Researcher: The target is an anti-sigma factor antagonist from Alphaproteobacteria, a type of protein that frees sigma factors by binding their inhibitors. The binder is an antibody Fv. How does the starting design sit?
Target sequence: MNIAEKTESGVKILMLSGRIDGQTAGELEAATSGLFDREDKLVLDLSGVAFVSSAGLRVILIGAKKMTARKAAYGLCGVRPEVMDVFKMSGFNKILTFYDDLGTALGVLGG
Starting design: VH: EVQLVESGGGLVQPGGSLRLSCAASGFTISSLDMTWVRQAPGKGLEWVSVIDQEGSIYYADSVKGRFTISRHNSKNTLFLQMNSLRAEDTAVYYCARAPIVGVMDVWGQGTTVTVSS VL: DIQMTQSPSSLSASVGDRVTITCRASQSVDDFLNWYQQKPGKAPKLLIFAAVFHQTGAPSRFSGSGSGTDFTLTISSLQPEDFATYYCQQDLNPDNVTFGQGTKLEIK

Folding the sequences together gives this model.
């Protein structure tokens, strides 16, 4: 799994690629735990992500709880159709904000 | 319309074996975690076993070495093979799916296992 | 195993009452706590997951709170269909899943 980080228009962006599975969910957790605690605007770019397991969903869900508790903005962008089906099955489409792509997310959150 | 239907429960003597089945419809069982939970008569819920999307398997200590969870993806069916059954295994057995680790969002109606002489 | 202790074990309440059920873990389970409702002869039904999130179809009168070791399920205005047994359940690790002993909510 590859994780790249950047900040653009006041928004922290994690660009993710590969699989978020039982082997790699710990890497995502390590990269995100501090961000969930301190960032006011965070986007996870899943355009490079082909698979998300139940362990991966758990990391993303904890982010939703932490960011909402701090009234911080949190969303996903670029989610592929097959991965979006996983989010819909778990009910995340009702908890999280999804943007079509990074540009759209930055247009809404940037500022 | 997500649905889980358990079957295979019945009366068995101590030391015996049973195989429980859980037929899934409305979703693919290999796309999320699948779980067995049991409830003894008049008692609370007890987690039994889970098989995750990647095939990793975990059991409660009370059933380790005696029960085997498995799934047949082509049949969209989860199984629980129960060997060396004891009176304390008497329960309603539920299957449940978990899209997020440990979060059991849809349950079957249960199948009853009675272990008695 | 992480032990989950619910309080009270049972309670009687009237329609319209505010009801609070608590769940305590023997060690921190972070936010990994779920609440289920079970009616007699029926399978459990998920209400709340990760301490605070509503499962699809769960009535808005149910709310969850807490983190770490102490968690609460609240029903803001009890309805006739809410008479049931409620279970908390932790899922901190995939190999160690435990339920509380249950809280039976009865009509007064």
């Amino acid at each position: 799994m590859n994780i790249a980080e950047k900040t653009e228009s006041g928004v922290k962006i994690l660009m993710l690629s590969g699989r978020i599975d039982g082997q790699t969910a710990g890497e995502l957790e390590a990269a995100t735990s501090g961000l969930f605690d301190r960032e006011d605007k965070l986007v996870l770019d899943l355009s490079g992500v082909a698979f998300v397991s139940s362990a991966g969903l758990r990391v993303i869900l904890i982010g939703a709880k932490k960011m909402t508790a701090r009234k911080a903005a949190y969303g996903l962008c670029g989610v592929r159709p097959e991965v979006m089906d996983v989010f819909k099955m778990s009910g995340f489409n009702k908890i999280l904000t999804f943007y079509d792509d990074l540009g759209t997310a930055l247009g809404v959150l940037g500022g | 319309e997500v649905q889980l239907v358990e079957s295979g429960g019945g009366l068995v003597q101590p030391g015996g074996s049973l195989r429980l089945s859980c037929a899934a419809s409305g979703f693919t069982i290999s796309s999320l975690d699948m779980t067995w939970v049991r409830q003894a008569p008049g008692k609370g819920l007890e987690w039994v076993s889970v098989i995750d999307q990647e095939g990793s398997i975990y059991y409660a200590d009370s059933v380790k070495g005696r029960f085997t969870i498995s799934r047949h993806n082509s049949k969209n069916t989860l199984f629980l093979q129960m060997n060396s059954l004891r009176a304390e295994d008497t329960a309603v057995y539920y299957c449940a799916r978990a899209p997020i680790v440990g979060v059991m969002d849809v349950w079957g109606q249960g199948t009853t296992v009675t272990v008695s002489s | 195993d992480i032990q989950m202790t619910q309080s009270p074990s049972s309670l009687s309440a009237s329609v319209g009452d505010r009801v609070t059920i608590t769940c305590r873990a023997s060690q921190s389970v972070d936010d990994f706590l779920n609440w289920y409702q079970q009616k007699p002869g029926k399978a459990p039904k998920l209400l709340i997951f990760a301490a605070v999130f509503h499962q699809t179809g769960a009535p808005s009168r149910f709310s969850g709170s807490g983190s770490g070791t102490d968690f609460t399920l609240t029903i803001s205005s009890l309805q006739p269909e809410d008479f049931a047994t409620y279970y908390c359940q932790q899922d901190l690790n995939p190999d160690n899943v435990t339920f509380g002993q249950g809280t039976k909510l009865e009509i007064k």

Modeller: Residues are numbered sequentially along each chain, H: and L: mark the binder, and names without a prefix belong to the target. The heavy chain covers the 51–54 loop and the stretch around S90. There H:D33 hydrogen-bonds to S54, H:E54 sits by D21 and G22, and H:I100 packs into L57, R58, S90 and F92. The light chain lies along the helix from R58 to K65, where L:D91 and L:D31 form salt bridges with those two residues, and L:F49 and L:F53 pack on L61 and I95. Poses and effects alike are a structure model's expectations, not measurements, and real binding may differ.

Researcher: The first mutant pairs H:Q53N with L:D31Q. H:Q53 packs on S53 and hydrogen-bonds to the backbone of S54; L:D31 packs on I62 and K65 and pairs with K65's charge. Do these mutations cost us anything in binding?

Modeller: Yes, a predicted loss, so the baseline stays. H:N53 still packs on S53 but drops the hydrogen bond, and L:Q31 keeps its packing without the salt bridge. Probably the shorter amide and the missing charge both hurt, though their shares can't be separated.

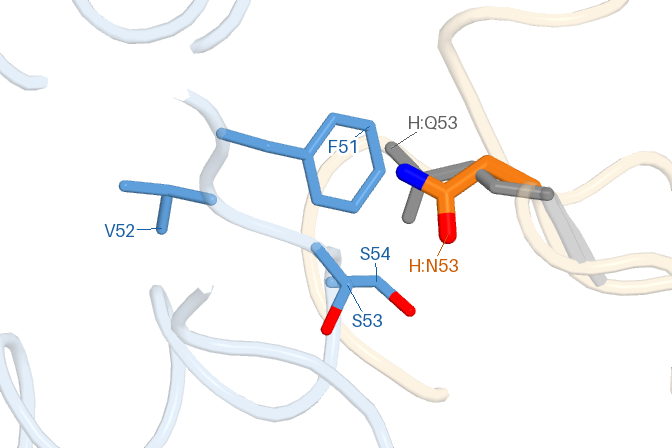
Close-up of H:Q53N near the target's F51, V52, S53 and S54, with the old side chain gray, the new one orange and the target blue. Throughout, dashed lines are the polar contacts of just the one model drawn; the description keeps to bonds found in a majority of the models.

Researcher: Next, H:F27H with L:F49S. H:F27 has no steady target contact, while L:F49 packs on L61 and I95. How is binding affected?

Modeller: Negatively, by prediction; the baseline is unchanged. H:H27 only grazes M89. L:S49 keeps a faint touch on L61 and loses I95. A small polar side chain likely can't replace an aromatic ring against two greasy residues.

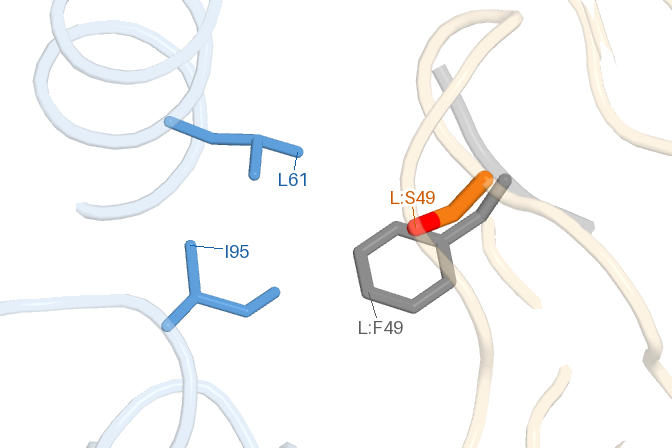
Close-up of L:F49S near the target's L61 and I95.

Researcher: Now H:R97K and L:D91L. H:R97 hydrogen-bonds to the backbone of M89. L:D91 holds R58 twice, through a backbone hydrogen bond and a salt bridge. Does the pair improve, impair or maintain binding?

Modeller: It likely impairs binding, and the baseline stands. H:K97 merely brushes M89, and L:L91 keeps the backbone hydrogen bond but not the salt bridge. Leucine has no charge to offer R58, which may be part of the loss; the lysine may contribute too.

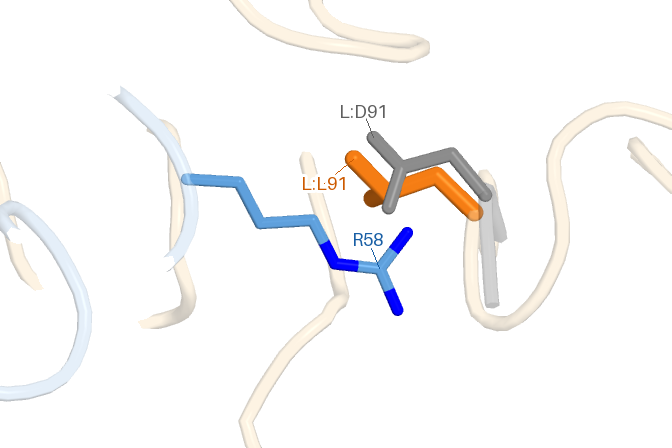
Close-up of L:D91L near the target's R58.

Researcher: Back to position 53, with H:Q53D plus L:F32V. H:Q53 packs on S53 and bonds to S54's backbone; L:F32 packs on R58 and I62. How does this mutant compare with the baseline?

Modeller: It is predicted to bind better, so both mutations carry forward. H:D53 packs on S53 and S54 and hydrogen-bonds to S54's side chain as well as its backbone. L:V32 keeps I62 but gives up R58. A compact acid plausibly suits the two serines, but the valine came along and could share the credit.

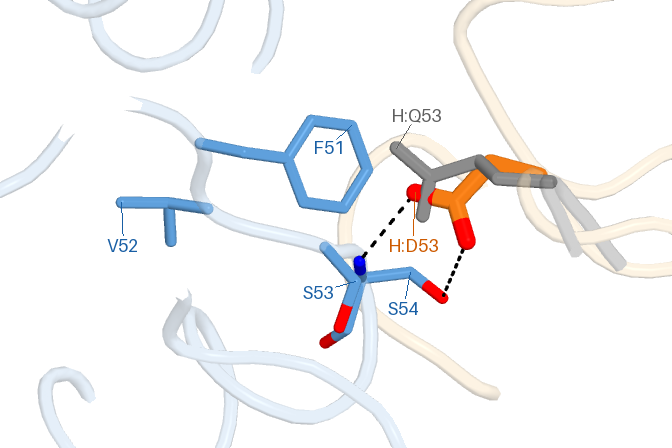
Close-up of H:Q53D near the target's F51, V52, S53 and S54.

Researcher: From that baseline, H:I100R and L:D30E. H:I100 packs on L57, R58, L61, S90 and F92, and L:D30 sits near E29, acid beside acid. Is this mutant worth synthesizing if the goal is tighter binding?

Modeller: No, it probably binds far worse, and the baseline holds. H:R100 hydrogen-bonds to S90's backbone and packs on S90 and F92, but abandons L57, R58 and L61. L:E30 still faces E29. The likeliest reason is a charged side chain in a largely greasy pocket that also contains the like-charged R58.

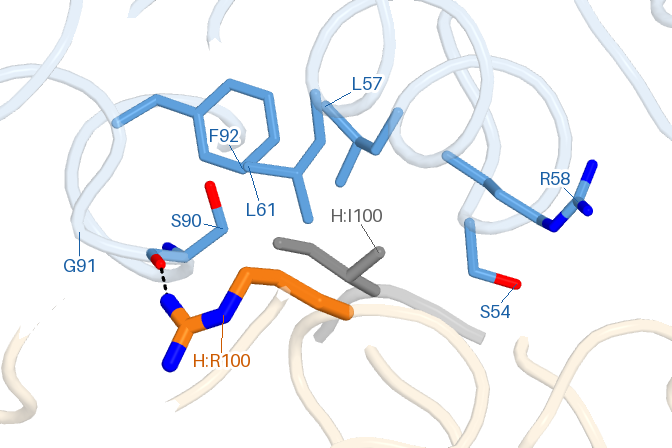
Close-up of H:I100R near the target's S54, L57, R58, L61, S90, G91 and F92.

Researcher: What about L:D30L with L:A51G? L:D30 is the acid near E29, and L:A51 just grazes K65. Do they cost us binding?

Modeller: Yes, some binding is predicted to be lost, and the baseline remains. L:L30 lightly touches E29 and I62, and L:G51 still grazes K65. Elsewhere, H:D53 loses its hydrogen bond to S54's side chain. Removing an acid from beside E29 might have been expected to help, so these contacts don't really explain the result.

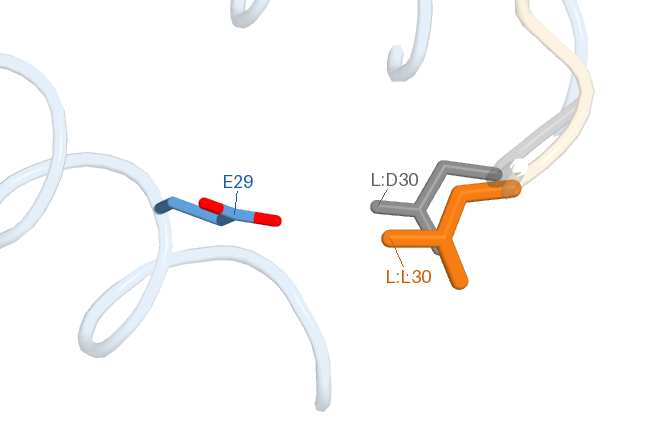
Close-up of L:D30L near the target's E29.

Researcher: Then H:V101G and L:L92K. H:V101 packs on S54 and R58 and shares a backbone-to-backbone hydrogen bond with S54; L:L92 makes a backbone hydrogen bond to R58. How is binding affected?

Modeller: Positively, by prediction, and both mutations join the baseline. H:G101 keeps the backbone pairing and adds a backbone hydrogen bond to S54. L:K92 only skims R58. Nearby, L:D30 now forms a salt bridge with R58, and L:V29 gives it a backbone hydrogen bond. Less bulk at 101 may let the chains settle closer, but that is a guess, and the lysine's part is unknown.

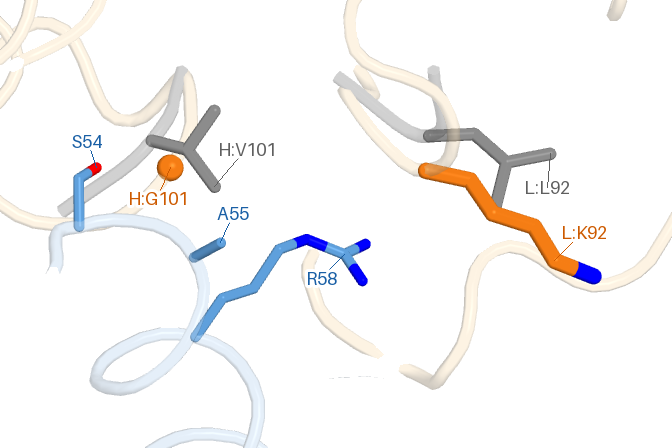
Close-up of H:V101G and L:L92K near the target's S54, A55 and R58.

Researcher: Now L:D31I with L:A50S. L:D31 packs on K65 and forms a salt bridge with it; L:A50 packs on L61. Improve, impair or maintain?

Modeller: Likely impair, and by a wide margin; the baseline stays. L:I31 packs on I62 and K65 without the salt bridge, and L:S50 still packs on L61. Losing the charge partner for K65 is the plainest candidate. Farther off, H:E54 also loses its salt bridge with R19.

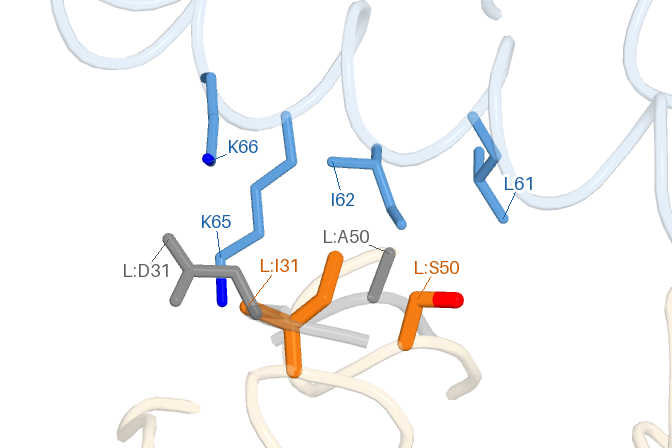
Close-up of L:D31I and L:A50S near the target's L61, I62, K65 and K66.

Researcher: Following H:P99V and L:V29T, how does the binder compare with the baseline? H:P99 packs on S90, and L:V29 gives R58 a backbone hydrogen bond.

Modeller: It is expected to bind far worse, so neither is kept. H:V99 still packs on S90. L:T29 loses its hydrogen bond, although L:D91 and L:K92 each gain a backbone one to R58. The H:E54 salt bridge with R19 goes as well. Nothing at the two mutated positions accounts for so large a drop.

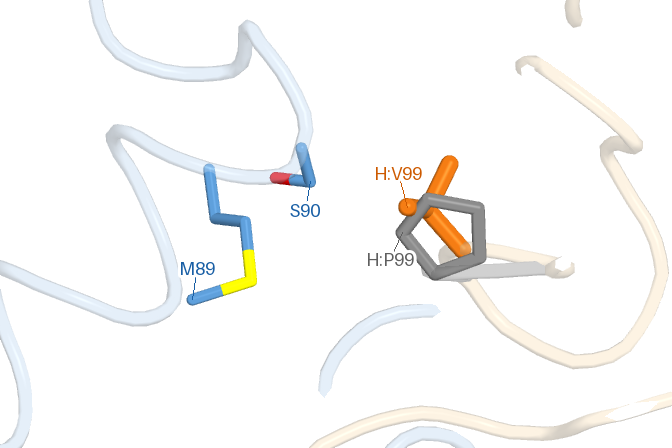
Close-up of H:P99V near the target's M89 and S90.

Researcher: Is H:D53L with H:E54N worth synthesizing? H:D53 packs on S53 and S54 and bonds to S54's backbone. H:E54 forms a salt bridge with R19, bonds to G22's backbone, and packs on D21, F51 and S53.

Modeller: No, predicted binding is far worse, and the baseline stands. H:L53 packs on F51 and S53 with no hydrogen bond. H:N54 keeps a hydrogen bond to R19 and packing on F51, but loses the salt bridge and the G22 bond. Two acids have gone from a polar patch, which probably matters, though not in known proportions.

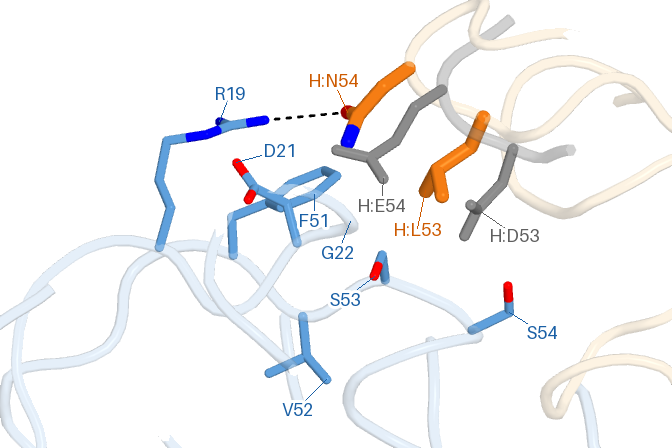
Close-up of H:E54N and H:D53L near the target's R19, D21, G22, F51, V52, S53 and S54.

Researcher: Try the opposite charge at 100: H:I100E, with L:D91S. H:I100 packs on L57, R58, L61, S90 and F92; L:D91 packs on R58 and forms a salt bridge with it. Any cost in binding?

Modeller: Yes, a large predicted loss; the baseline is kept. H:E100 packs only on F92, and L:S91 just grazes R58. Even an acid, which could in principle pair with R58, makes no such contact here. Swapping a greasy side chain for a charged one likely hurts, with the loss at L:91 adding an unknown share.

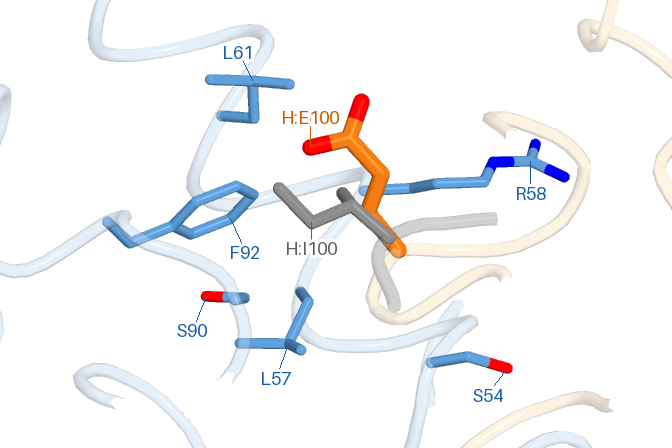
Close-up of H:I100E near the target's S54, L57, R58, L61, S90 and F92.

Researcher: How is binding affected by H:V103K with L:D31W? H:V103 lightly touches L61, and L:D31 pairs with K65 and packs on it.

Modeller: Negatively, and strongly, by prediction, so the baseline doesn't move. H:K103 gains a hydrogen bond to S90's backbone, and L:W31 packs on L61 and K65. The new contacts evidently don't compensate in the model. The missing acid opposite K65 is a reasonable suspect, but the lysine can't be cleared.

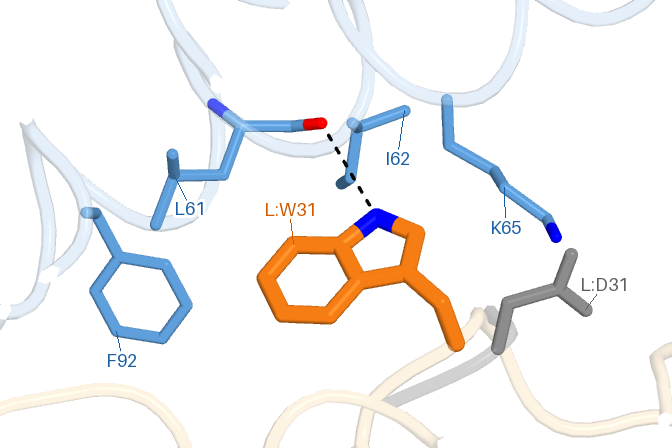
Close-up of L:D31W near the target's L61, I62, K65 and F92, with the old binder laid onto the new pose.

Researcher: H:D53Q restores the original glutamine, alongside H:P99V. H:D53 packs on S53 and S54 and bonds to S54's backbone; H:P99 packs on S90. Improve, impair or maintain?

Modeller: Likely impair, again heavily, and the baseline stays. H:Q53 packs on F51 and S53 but makes no hydrogen bond, while H:V99 still packs on S90. The lost acid beside S54 is one likely factor; what the valine does isn't visible in its contacts.

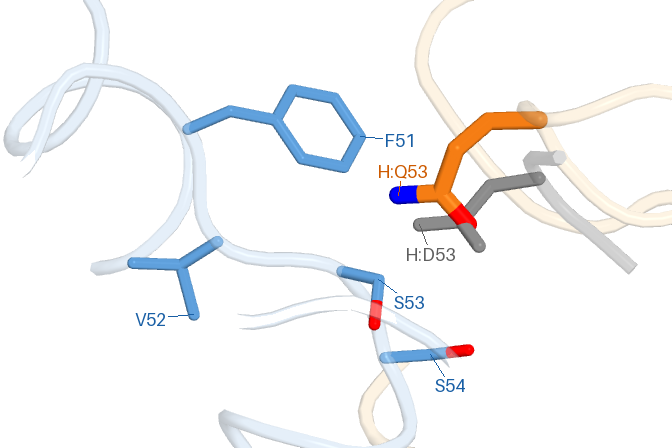
Close-up of H:D53Q near the target's F51, V52, S53 and S54.

Researcher: Following L:D31Q and L:D91Y, how does the binder compare with the baseline? These two acids form salt bridges with K65 and R58 and pack on them.

Modeller: It is predicted to bind far worse, so both acids stay. L:Q31 hydrogen-bonds to K65 and packs on K65 and K66. L:Y91 packs on R58 and adds a backbone hydrogen bond. Contact is plentiful, but both salt bridges are gone, which suggests that neutral side chains are poor substitutes here.

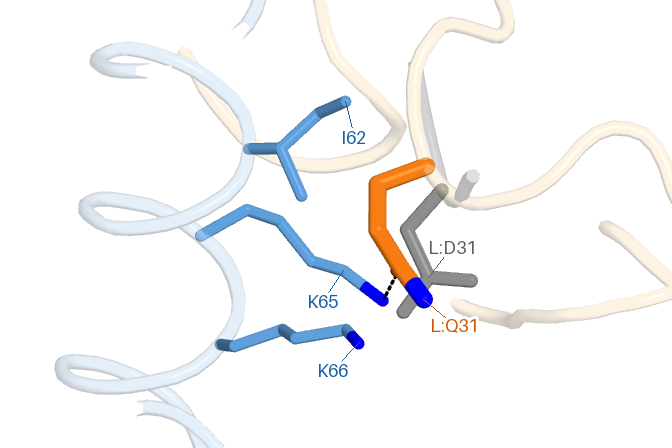
Close-up of L:D31Q near the target's I62, K65 and K66.

Researcher: Is H:V103I with L:V52I worth synthesizing for tighter binding? H:V103 grazes L61, and L:V52 packs on K65.

Modeller: Yes, likely worth it: binding is predicted to improve, and both mutations enter the baseline. L:I52 packs on K65 and now T68, while H:I103 still only grazes L61. L:F53 also reaches T68, though L:T56 loses a hydrogen bond to K94. The slightly larger greasy side chain at L:52 may help by covering more of the helix, but the two changes weren't separated.

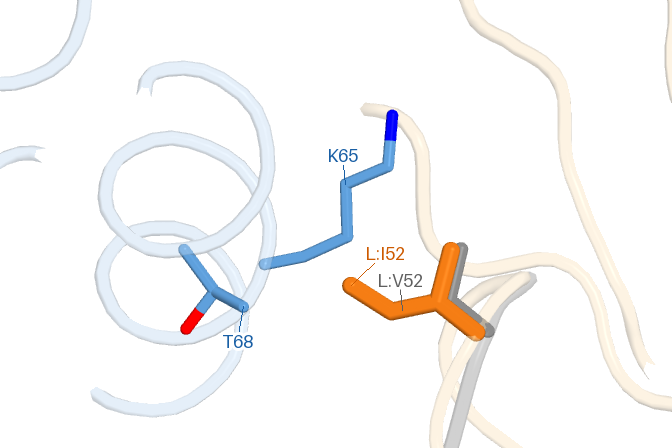
Close-up of L:V52I near the target's K65 and T68.

Researcher: And L:A51E with L:D91A? L:A51 packs on K65; L:D91 packs on R58 and forms a salt bridge with it. Does this cost us binding?

Modeller: Yes, a predicted loss, and the baseline stands. L:E51 packs on K65 without forming a salt bridge. L:A91 keeps only a backbone hydrogen bond to R58, and L:D30's salt bridge with R58 disappears too. R58 losing its acidic partners is the likely reason.

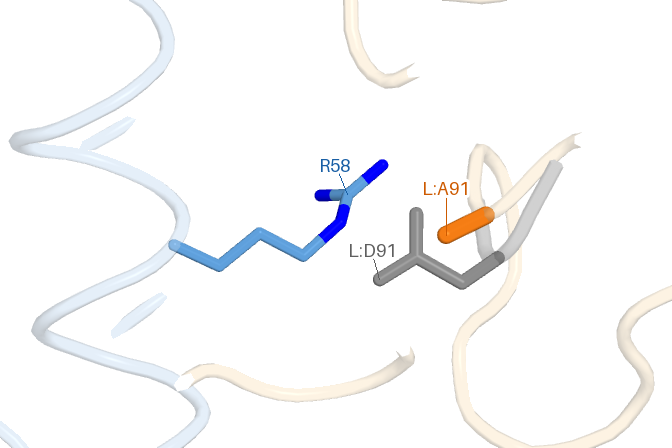
Close-up of L:D91A near the target's R58.

Researcher: Where does that leave the design?

Modeller: The best design carries H:Q53D, H:V101G, H:V103I, L:F32V, L:V52I and L:L92K. It is predicted to bind far better than the start, with a confidently modelled interface.
Final design: VH: EVQLVESGGGLVQPGGSLRLSCAASGFTISSLDMTWVRQAPGKGLEWVSVIDDEGSIYYADSVKGRFTISRHNSKNTLFLQMNSLRAEDTAVYYCARAPIGGIMDVWGQGTTVTVSS VL: DIQMTQSPSSLSASVGDRVTITCRASQSVDDVLNWYQQKPGKAPKLLIFAAIFHQTGAPSRFSGSGSGTDFTLTISSLQPEDFATYYCQQDKNPDNVTFGQGTKLEIK

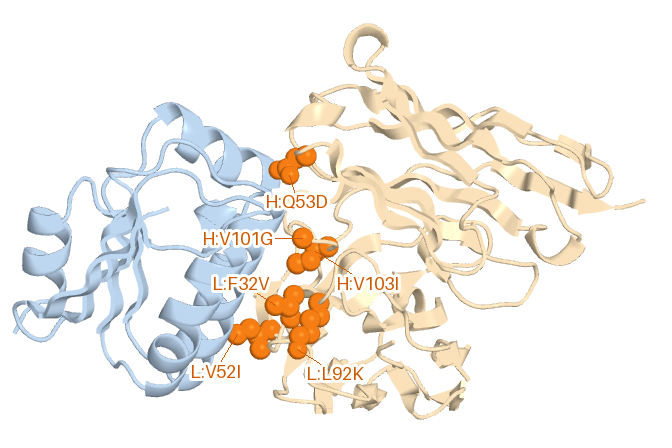
The whole final complex, target pale blue and binder pale orange, with the side chains that differ from the start as orange spheres.

Researcher: So what does this target want from a binder?

Modeller: The predictions favor acids facing its basic helix. L:D91 opposite R58 and L:D31 opposite K65 should stay acidic: every neutral replacement tried came with a loss, even those that kept good packing, though always beside a second mutation.

At the serine loop, they favor aspartate at H:53, where asparagine, leucine and a return to glutamine all sat in losing mutants. Keep H:E54 too, which reaches R19 and G22; its one replacement was tested only together with H:D53L.

H:100 needs a greasy side chain among L57, L61 and F92; both charge signs came with large losses. L:F49 looks worth keeping aromatic against L61 and I95, and L:52 appears to suit a branched greasy residue over K65 and T68. Glycine at H:101 is favored, but only as tested with L:L92K.

Avoid charge in the greasy pocket, and don't trade salt bridges for bulk. Leave H:P99 alone as a precaution: valine there appeared only in heavily losing pairs, for reasons the contacts don't show.